Engineer: The target is the nucleotidyl transferase AbiEii toxin of a type IV TA system from Anaerocolumna.

Target sequence: MAGIFGKMFDMRSKDEKQRDFEAYSKRIFPYGDSHKEKVSEILTALYPKTNIKYLRMYYILLKDEMTGEDAVDFEAAAKKLIKKSMIKVTPELNADLHALLLADFEIDENLNFPSIEEIHEMSKNLVNKE

Starting nanobody, numbered sequentially along the chain: QVQLQESGGGLVQAGGSLRLSCAASGTKIMYNSMGWYRQAPGKQREWVAGITVFGRTSYADFVKGRFTISRDNAKNTVFLQMNSLKPEDTAVYYCNRINRRRNKPLEPWGKGTQVTVSS

Backbone model:
Amino acid sequence: MAGIFGKMFDMRSKDEKQRDFEAYSKRIFPYGDSHKEKVSEILTALYPKTNIKYLRMYYILLKDEMTGEDAVDFEAAAKKLIKKSMIKVTPELNADLHALLLADFEIDENLNFPSIEEIHEMSKNLVNKE
Amino acid sequence: QVQLQESGGGLVQAGGSLRLSCAASGTKIMYNSMGWYRQAPGKQREWVAGITVFGRTSYADFVKGRFTISRDNAKNTVFLQMNSLKPEDTAVYYCNRINRRRNKPLEPWGKGTQVTVSS
Repeated sequence: MAGIFGKMFDMRSKDEKQRDFEAYSKRIFPYGDSHKEKVSEILTALYPKTNIKYLRMYYILLKDEMTGEDAVDFEAAAKKLIKKSMIKVTPELNADLHALLLADFEIDENLNFPSIEEIHEMSKNLVNKE
Repeated sequence: QVQLQESGGGLVQAGGSLRLSCAASGTKIMYNSMGWYRQAPGKQREWVAGITVFGRTSYADFVKGRFTISRDNAKNTVFLQMNSLKPEDTAVYYCNRINRRRNKPLEPWGKGTQVTVSS
């Protein structure tokens, strides 16, 4: 219930909050913790000197924008994420994340992601917009 | 205005080969899984082959071993190499992008290319 002259409070029950979190997690990582862990390993291998918490958050937000009924393409998602977060976002980083997202949307429960070399090869093509 | 233009069809004797092409404009296919479909008269359009963004291929059971899907992202083009053709392969062939997030073909469809295989 929203107060007319007060702050809006989150009126969801504990069970509703948990259910919403589980739906969000399933949307982003449909194959569970192993899926999230595999993506985190790849992100760490791609950018070992970048804070993984912030890099993963940026990745998750990009994926969220590109998922669902109101999904947008990568370029629109990256543009929308103004001041995305505590990492330096370069064109090269975005191209690597774009390539990883393209793989992520095609993965099945076996989690057979492309190698780091294959991701980099794809990202070169993404930077070269011919 | 995304446009897909299929070509390479024609009349061929059973056992023969054809190479189909699908040139895209108004979009870059490198971002999408791509598929070939076919429709014989009076039948529903059916999936034939697919290729993912990273090049993994898949085929319907009825064409396994005879057809090869490939893509050339620099030319914005998808191909279907069709060997050992049978009269049952007679159909109009279409390409399309696949929305993997919704697991369905995207609009629009092209006009297709007719493949006719004679006995």

All structures and binding changes here are a model's predictions for each variant, not measurements.

Would M30I, Y31F and V53L in the binder disrupt binding to the target?

Analyst: Yes, predicted binding is weaker, so the starting design remains the incumbent. In CDR1, M30 rests against target N125 and Y31 against L126. In CDR2, V53 meets target L102, E106 and M122. The variant has no reliable placement, so even these conservative substitutions may upset the fit.

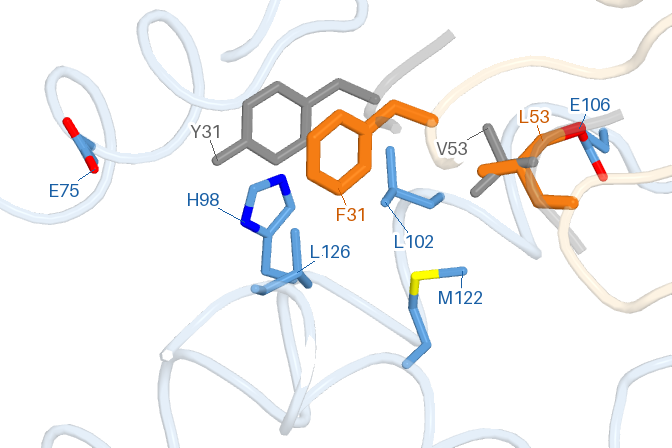
V53L and Y31F near target L102, E106, M122 and L126, with old side chains gray, new ones orange and target residues blue. Here and below, any dashes link polar atoms that lie close in one sampled model; the text follows the consensus of the predictions, so the two can differ.

Engineer: Do Y31F and F54L improve binding?

Analyst: No, they make predicted binding far worse, and the model cannot settle on a pose. Binder F54 lies against target A99, L102, A103, P114, E118 and M122. Leucine may be too small to cover that largely hydrophobic patch, though Y31F could also be responsible.

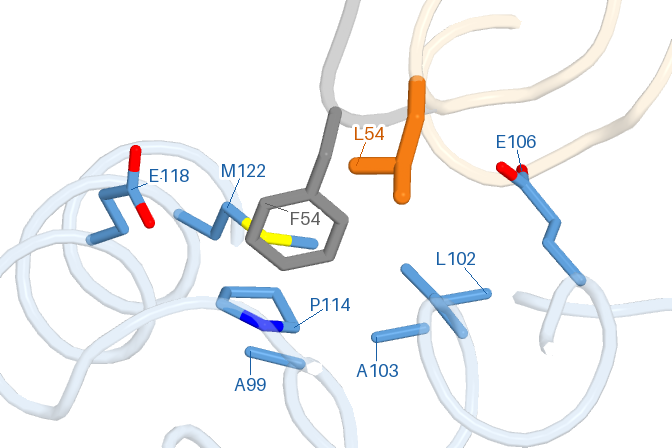
F54L with target A99, L102, A103, P114, E118 and M122.

Engineer: Tell me whether T52R and R102I improve affinity.

Analyst: Yes, predicted affinity improves, and this becomes the incumbent. T52 only leans on target E106, while the longer R52 also hydrogen-bonds to its backbone. Binder F54 gains a backbone hydrogen bond to E106, and Y31 reaches target M122. In CDR3, I102 gives up the arginine's bonds to the backbone of target G68 and E69, so I suspect the gain comes from R52.

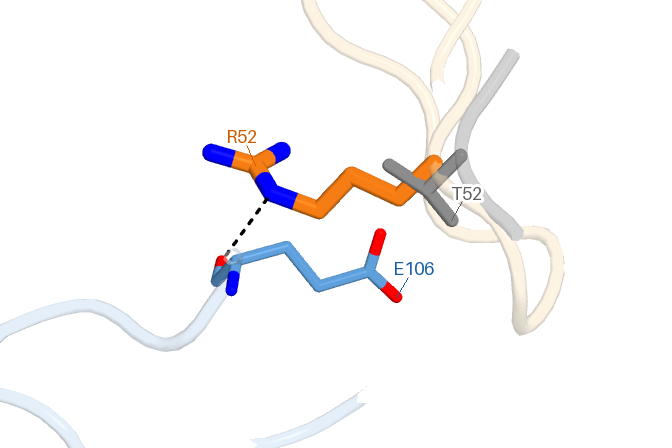
T52R beside target E106.

Engineer: Would R52L, F54M and R56K disrupt binding?

Analyst: Yes, severely in the prediction, with no dependable pose. Leucine cannot make R52's side-chain hydrogen bond, and methionine lacks F54's flat ring. Lysine keeps the charge of R56, which in the incumbent forms a salt bridge with target D108. With so much of CDR2 changed, the blame cannot be divided.

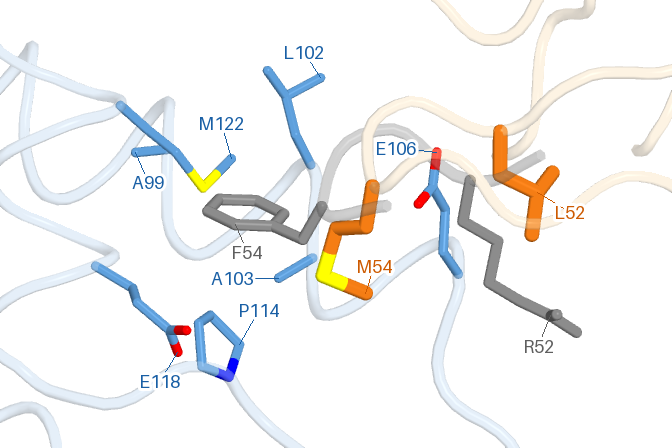
F54M and R52L with target L102, A103, E106, P114 and M122.

Engineer: Do R52T and N103G improve binding?

Analyst: No, modelled binding is worse. Threonine still touches target E106 but loses the bond to its backbone. Binder F54 loses its own bond to E106, and Y31 lets go of target M122 and the N125 backbone. Binder position 103 has no stable contact either way, which suggests that R52 helps seat its neighbours.

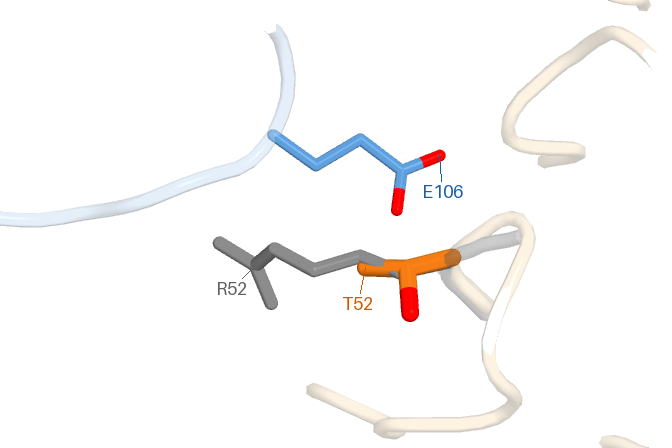
R52T beside target E106.

Engineer: What do Y31D, R100I and R101K do to affinity?

Analyst: Predicted affinity drops sharply, and the binder's placement becomes uncertain. Y31 lies along target M122, N125, L126 and K129, a surface that a short, charged aspartate would cover poorly. In CDR3, both arginines rest on target F105, and R100 also on E106. Their replacements lack the flat guanidinium group that can suit an aromatic neighbour.

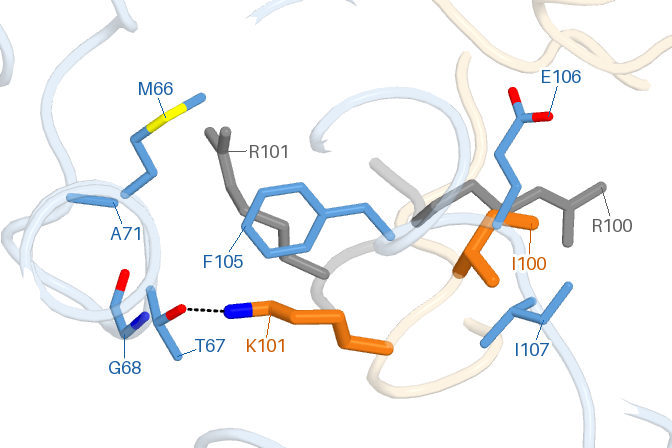
R101K and R100I with target M66, T67, F105 and E106.

Engineer: Would Y31F and V53L disrupt the incumbent's binding?

Analyst: Yes, the predicted loss is large, with no trustworthy pose. Y31 hydrogen-bonds to the backbone of target N125, and phenylalanine has no hydroxyl to offer. V53 sits against target L102 and bonds to E106 through its backbone, so a bulkier leucine might push that bond apart. Either could account for the loss.

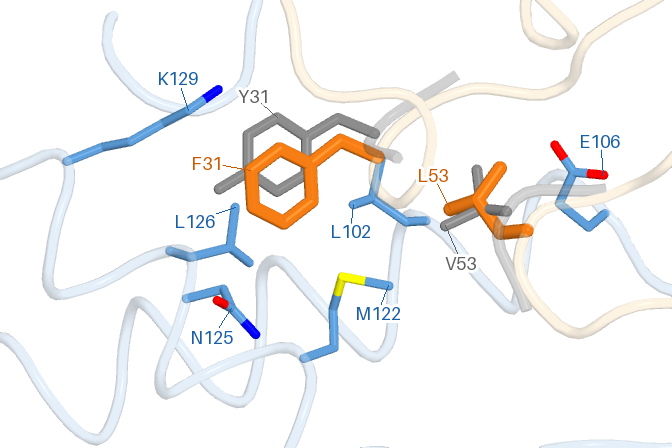
Y31F and V53L with target L102, E106, M122, N125 and L126.

Engineer: Do M30S, Y31F and R52N improve binding?

Analyst: No, predicted binding is far worse, and no clear pose emerges. Serine offers less surface to target N125 than methionine, and asparagine has less reach toward E106 than arginine. Y31F again accompanies a loss, but it has not appeared alone.

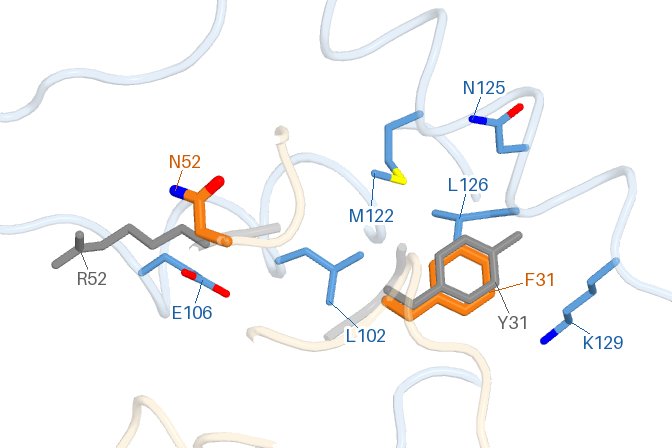
Y31F and R52N with target E106, M122, N125 and L126.

Engineer: Tell me whether M30I, N99G and I102S raise affinity.

Analyst: Yes, computed affinity rises, giving a new incumbent with a shifted pose. M30 touched only target N125, whereas I30 nestles against M122, N125 and L126. Binder Y31 leaves M122 and the N125 backbone for target A71 and H98.

In CDR3, neither N99 nor I102 held the target. Now G99 grazes target E69, and S102 hydrogen-bonds to it through both backbone and side chain. Binder N32 also bonds to the E69 backbone. Small residues may let CDR3 approach this loop, though the substitutions share the credit.

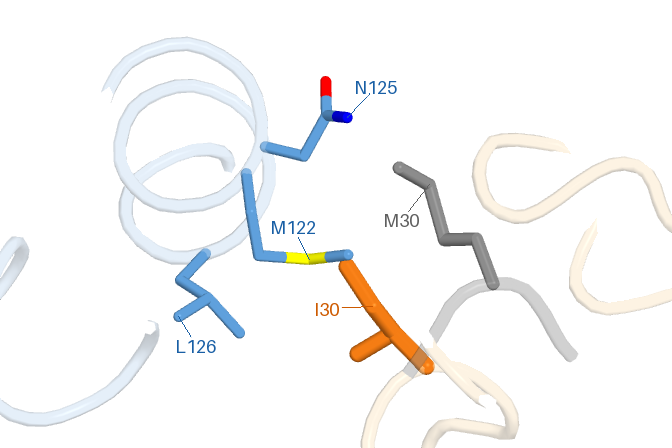
M30I with target M122, N125 and L126.

Engineer: Would R52S, G99Y and S102Y disrupt binding?

Analyst: Yes, predicted binding is badly disrupted. S52 only brushes target E106, and binder F54 loses its bond there. Neither tyrosine finds a lasting contact, so S102's bonds to target E69 are gone, and binder N32 releases E69 and D70. The rings may be too bulky for this approach to the loop.

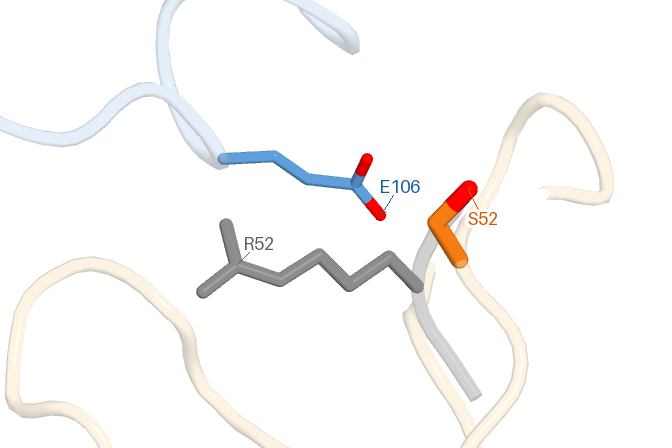
R52S beside target E106.

Engineer: Do K28R and I98P improve binding?

Analyst: No, the model expects weaker binding. In CDR1, K28 hydrogen-bonds to the backbone of target N128, while R28 here just lies against K129. Proline loses I98's light touch on target E69, and binder N32 and Y31 lose their contacts with target E69, D70 and A71. Proline may distort the base of CDR3, but this step cannot separate the substitutions.

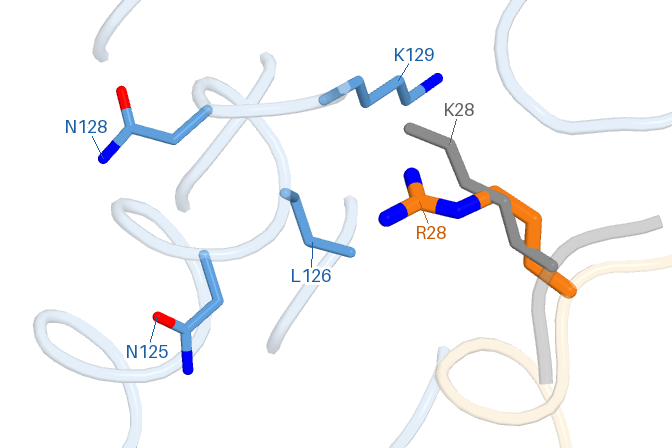
K28R with target N125, L126, N128 and K129.

Engineer: How does affinity respond to N32P, R52F and R101L?

Analyst: It falls steeply in the prediction, leaving no credible pose. N32 bonds to the backbone of target E69, R52 to that of E106, and R101 to those of K63 and M66. None of the replacement side chains can donate a hydrogen bond, which plausibly explains the loss.

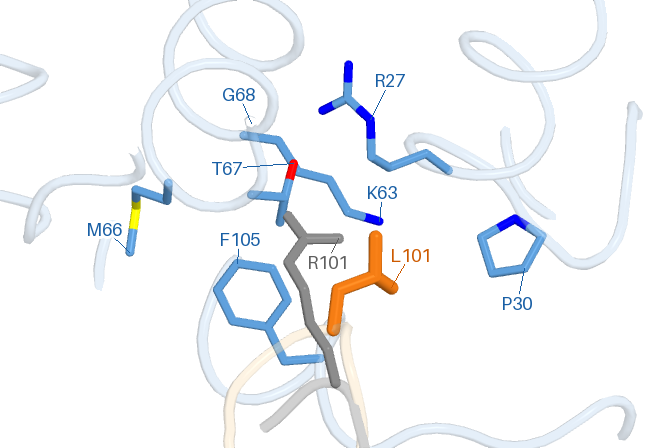
R101L with target K63, M66, T67 and F105.

Engineer: Would R52T, G99S and K104E disrupt binding?

Analyst: Yes, predicted binding weakens. T52 hydrogen-bonds to target E106, though no longer to its backbone, and S99 gains a bond to target D70. However, binder N32 loses target E69 and D70, and Y31 loses A71. Binder position 104 makes no regular contact, although glutamate may be unwelcome facing such an acidic site.

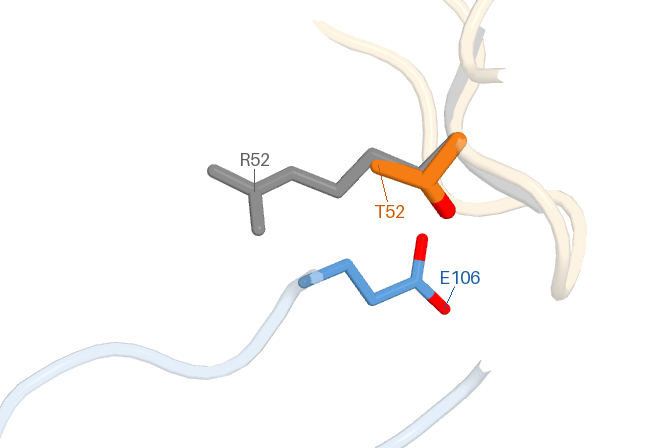
R52T beside target E106.

Engineer: Do N32S, S33K and S102E improve binding?

Analyst: No, the prediction is roughly neutral, and the incumbent stays. S32 and E102 both lose hold of target E69, while K33 skims target F105 and E106, much as serine skimmed E106. Binder R97 also loses a salt bridge with target D70. The contacts do not explain why this costs so little.

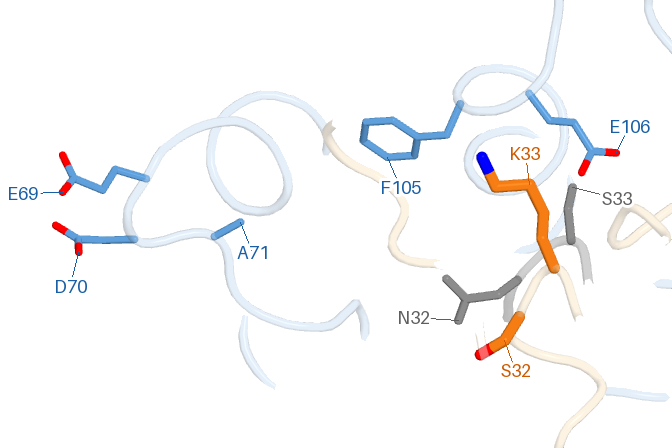
N32S and S33K with target E69, D70, F105 and E106.

Engineer: Tell me whether K28R, G55S and R56K improve affinity.

Analyst: Yes, predicted affinity improves, and all are carried into the new incumbent. K28 bonded only to the backbone of target N128, while R28 bonds to the backbone of N125, L126 and N128. Arginine's multiple donors suit the exposed carbonyls at a helix end. Binder positions 55 and 56 have no persistent contact before or after, so R28 is the likeliest contributor, although it did not make these bonds alongside I98P.

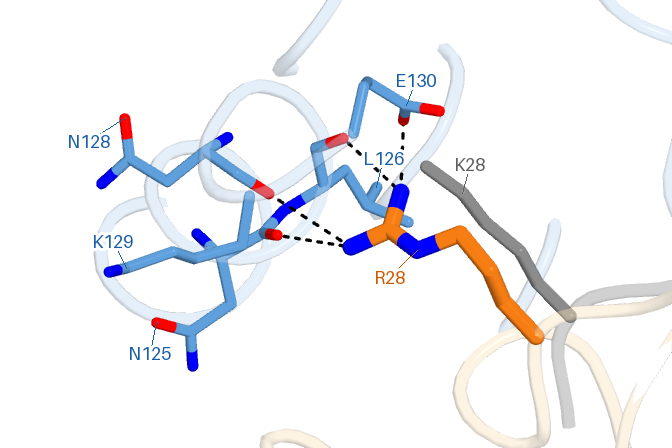
K28R with target N125, L126, N128 and K129.

Engineer: Would R28K, Y31S and R52Y disrupt binding?

Analyst: Yes, modelled binding is much weaker. K28 keeps the bond to target N128 and touches K129, but loses the bonds to N125 and L126. Y31 rested against target A71, H98 and L126, whereas little S31 hardly reaches L102 and L126. Y52 stays against target E106 without bonding to its backbone, so bulk alone seems insufficient there.

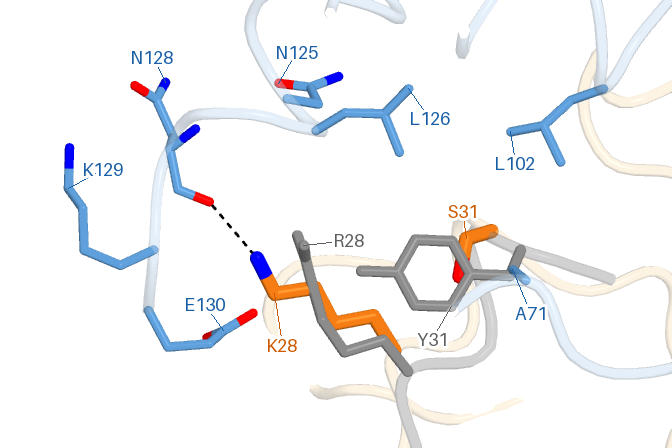
R28K and Y31S with target A71, L102, N125, L126 and N128.

Engineer: Do I30N, R52F and G99N improve binding?

Analyst: No, predicted binding is far worse, and the pose is unresolved. Asparagine puts a polar group where I30 meets target M122 and L126, and phenylalanine cannot supply R52's bond to the E106 backbone. G99N also restores a side chain close to target E69, where there may be little room.

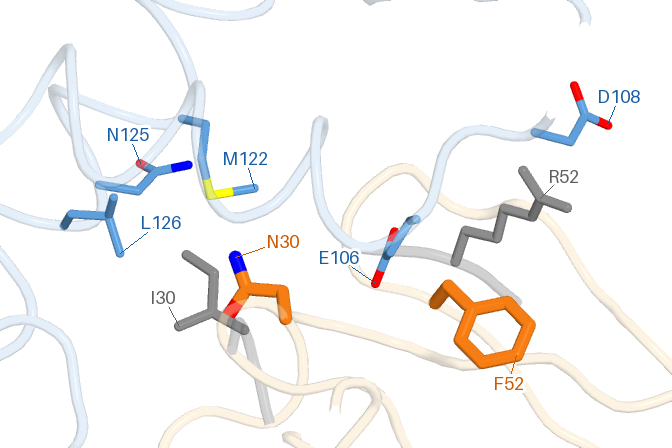
I30N and R52F with target E106, M122, N125 and L126.

Engineer: What happens to affinity with I30S, F54R and R100Y?

Analyst: Predicted affinity drops heavily, with no convincing placement. Serine shrinks I30's hydrophobic surface, and arginine brings a charge to F54's patch of target L102, A103, P114 and M122. R100 bonds to the backbone of target G68 and D70 and forms a salt bridge with D73, a combination tyrosine cannot reproduce.

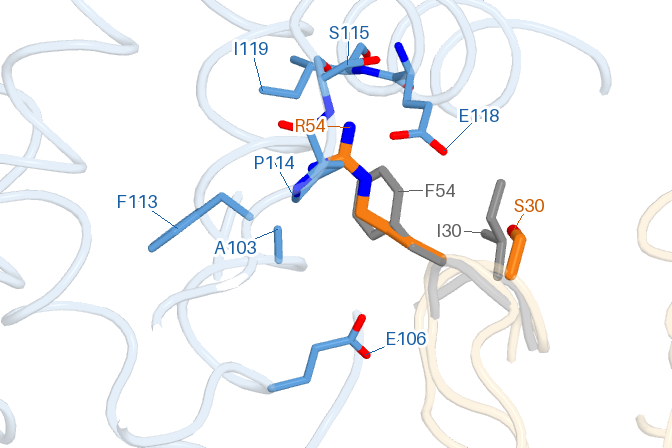
F54R and I30S, laid onto the earlier design's pose, with target A103, E106, P114 and I119.

Engineer: Which design is best overall?

Analyst: The incumbent carrying K28R, M30I, T52R, G55S, R56K, N99G and R102S. Its predicted binding is far better than the starting design's, and its interface is modelled with confidence.

Final sequence: QVQLQESGGGLVQAGGSLRLSCAASGTRIIYNSMGWYRQAPGKQREWVAGIRVFSKTSYADFVKGRFTISRDNAKNTVFLQMNSLKPEDTAVYYCNRIGRRSNKPLEPWGKGTQVTVSS

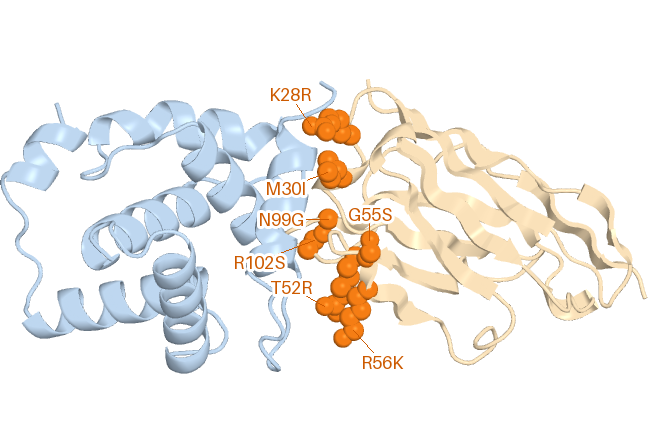
The whole final complex, with the target pale blue, the binder pale orange and side chains that differ from the start as orange spheres.

Engineer: What does this target want from a binder?

Analyst: The predictions favor hydrophobic cover on its helices, surrounded by hydrogen bonds to its backbone. Binder I30, V53 and F54 cover the surface around target L102, M122 and L126, with a ring preferred at 54 and tyrosine at 31. Arginine suits binder position 28, at the helix end around target N125 to N128, and position 52, beside target E106.

In CDR3, the predictions favor keeping R100 and R101, which hold the target's acidic M66 to D73 stretch and F105. Small residues at binder positions 99 and 102 appear to fit near target E69, though S102's bonds can be lost without a clear penalty.

They disfavor replacing binder Y31, R52 or F54, putting polar residues at 30, enlarging V53, or adding proline or bulky rings near the E69 loop. Because the substitutions always come in groups, each single-position preference remains an inference.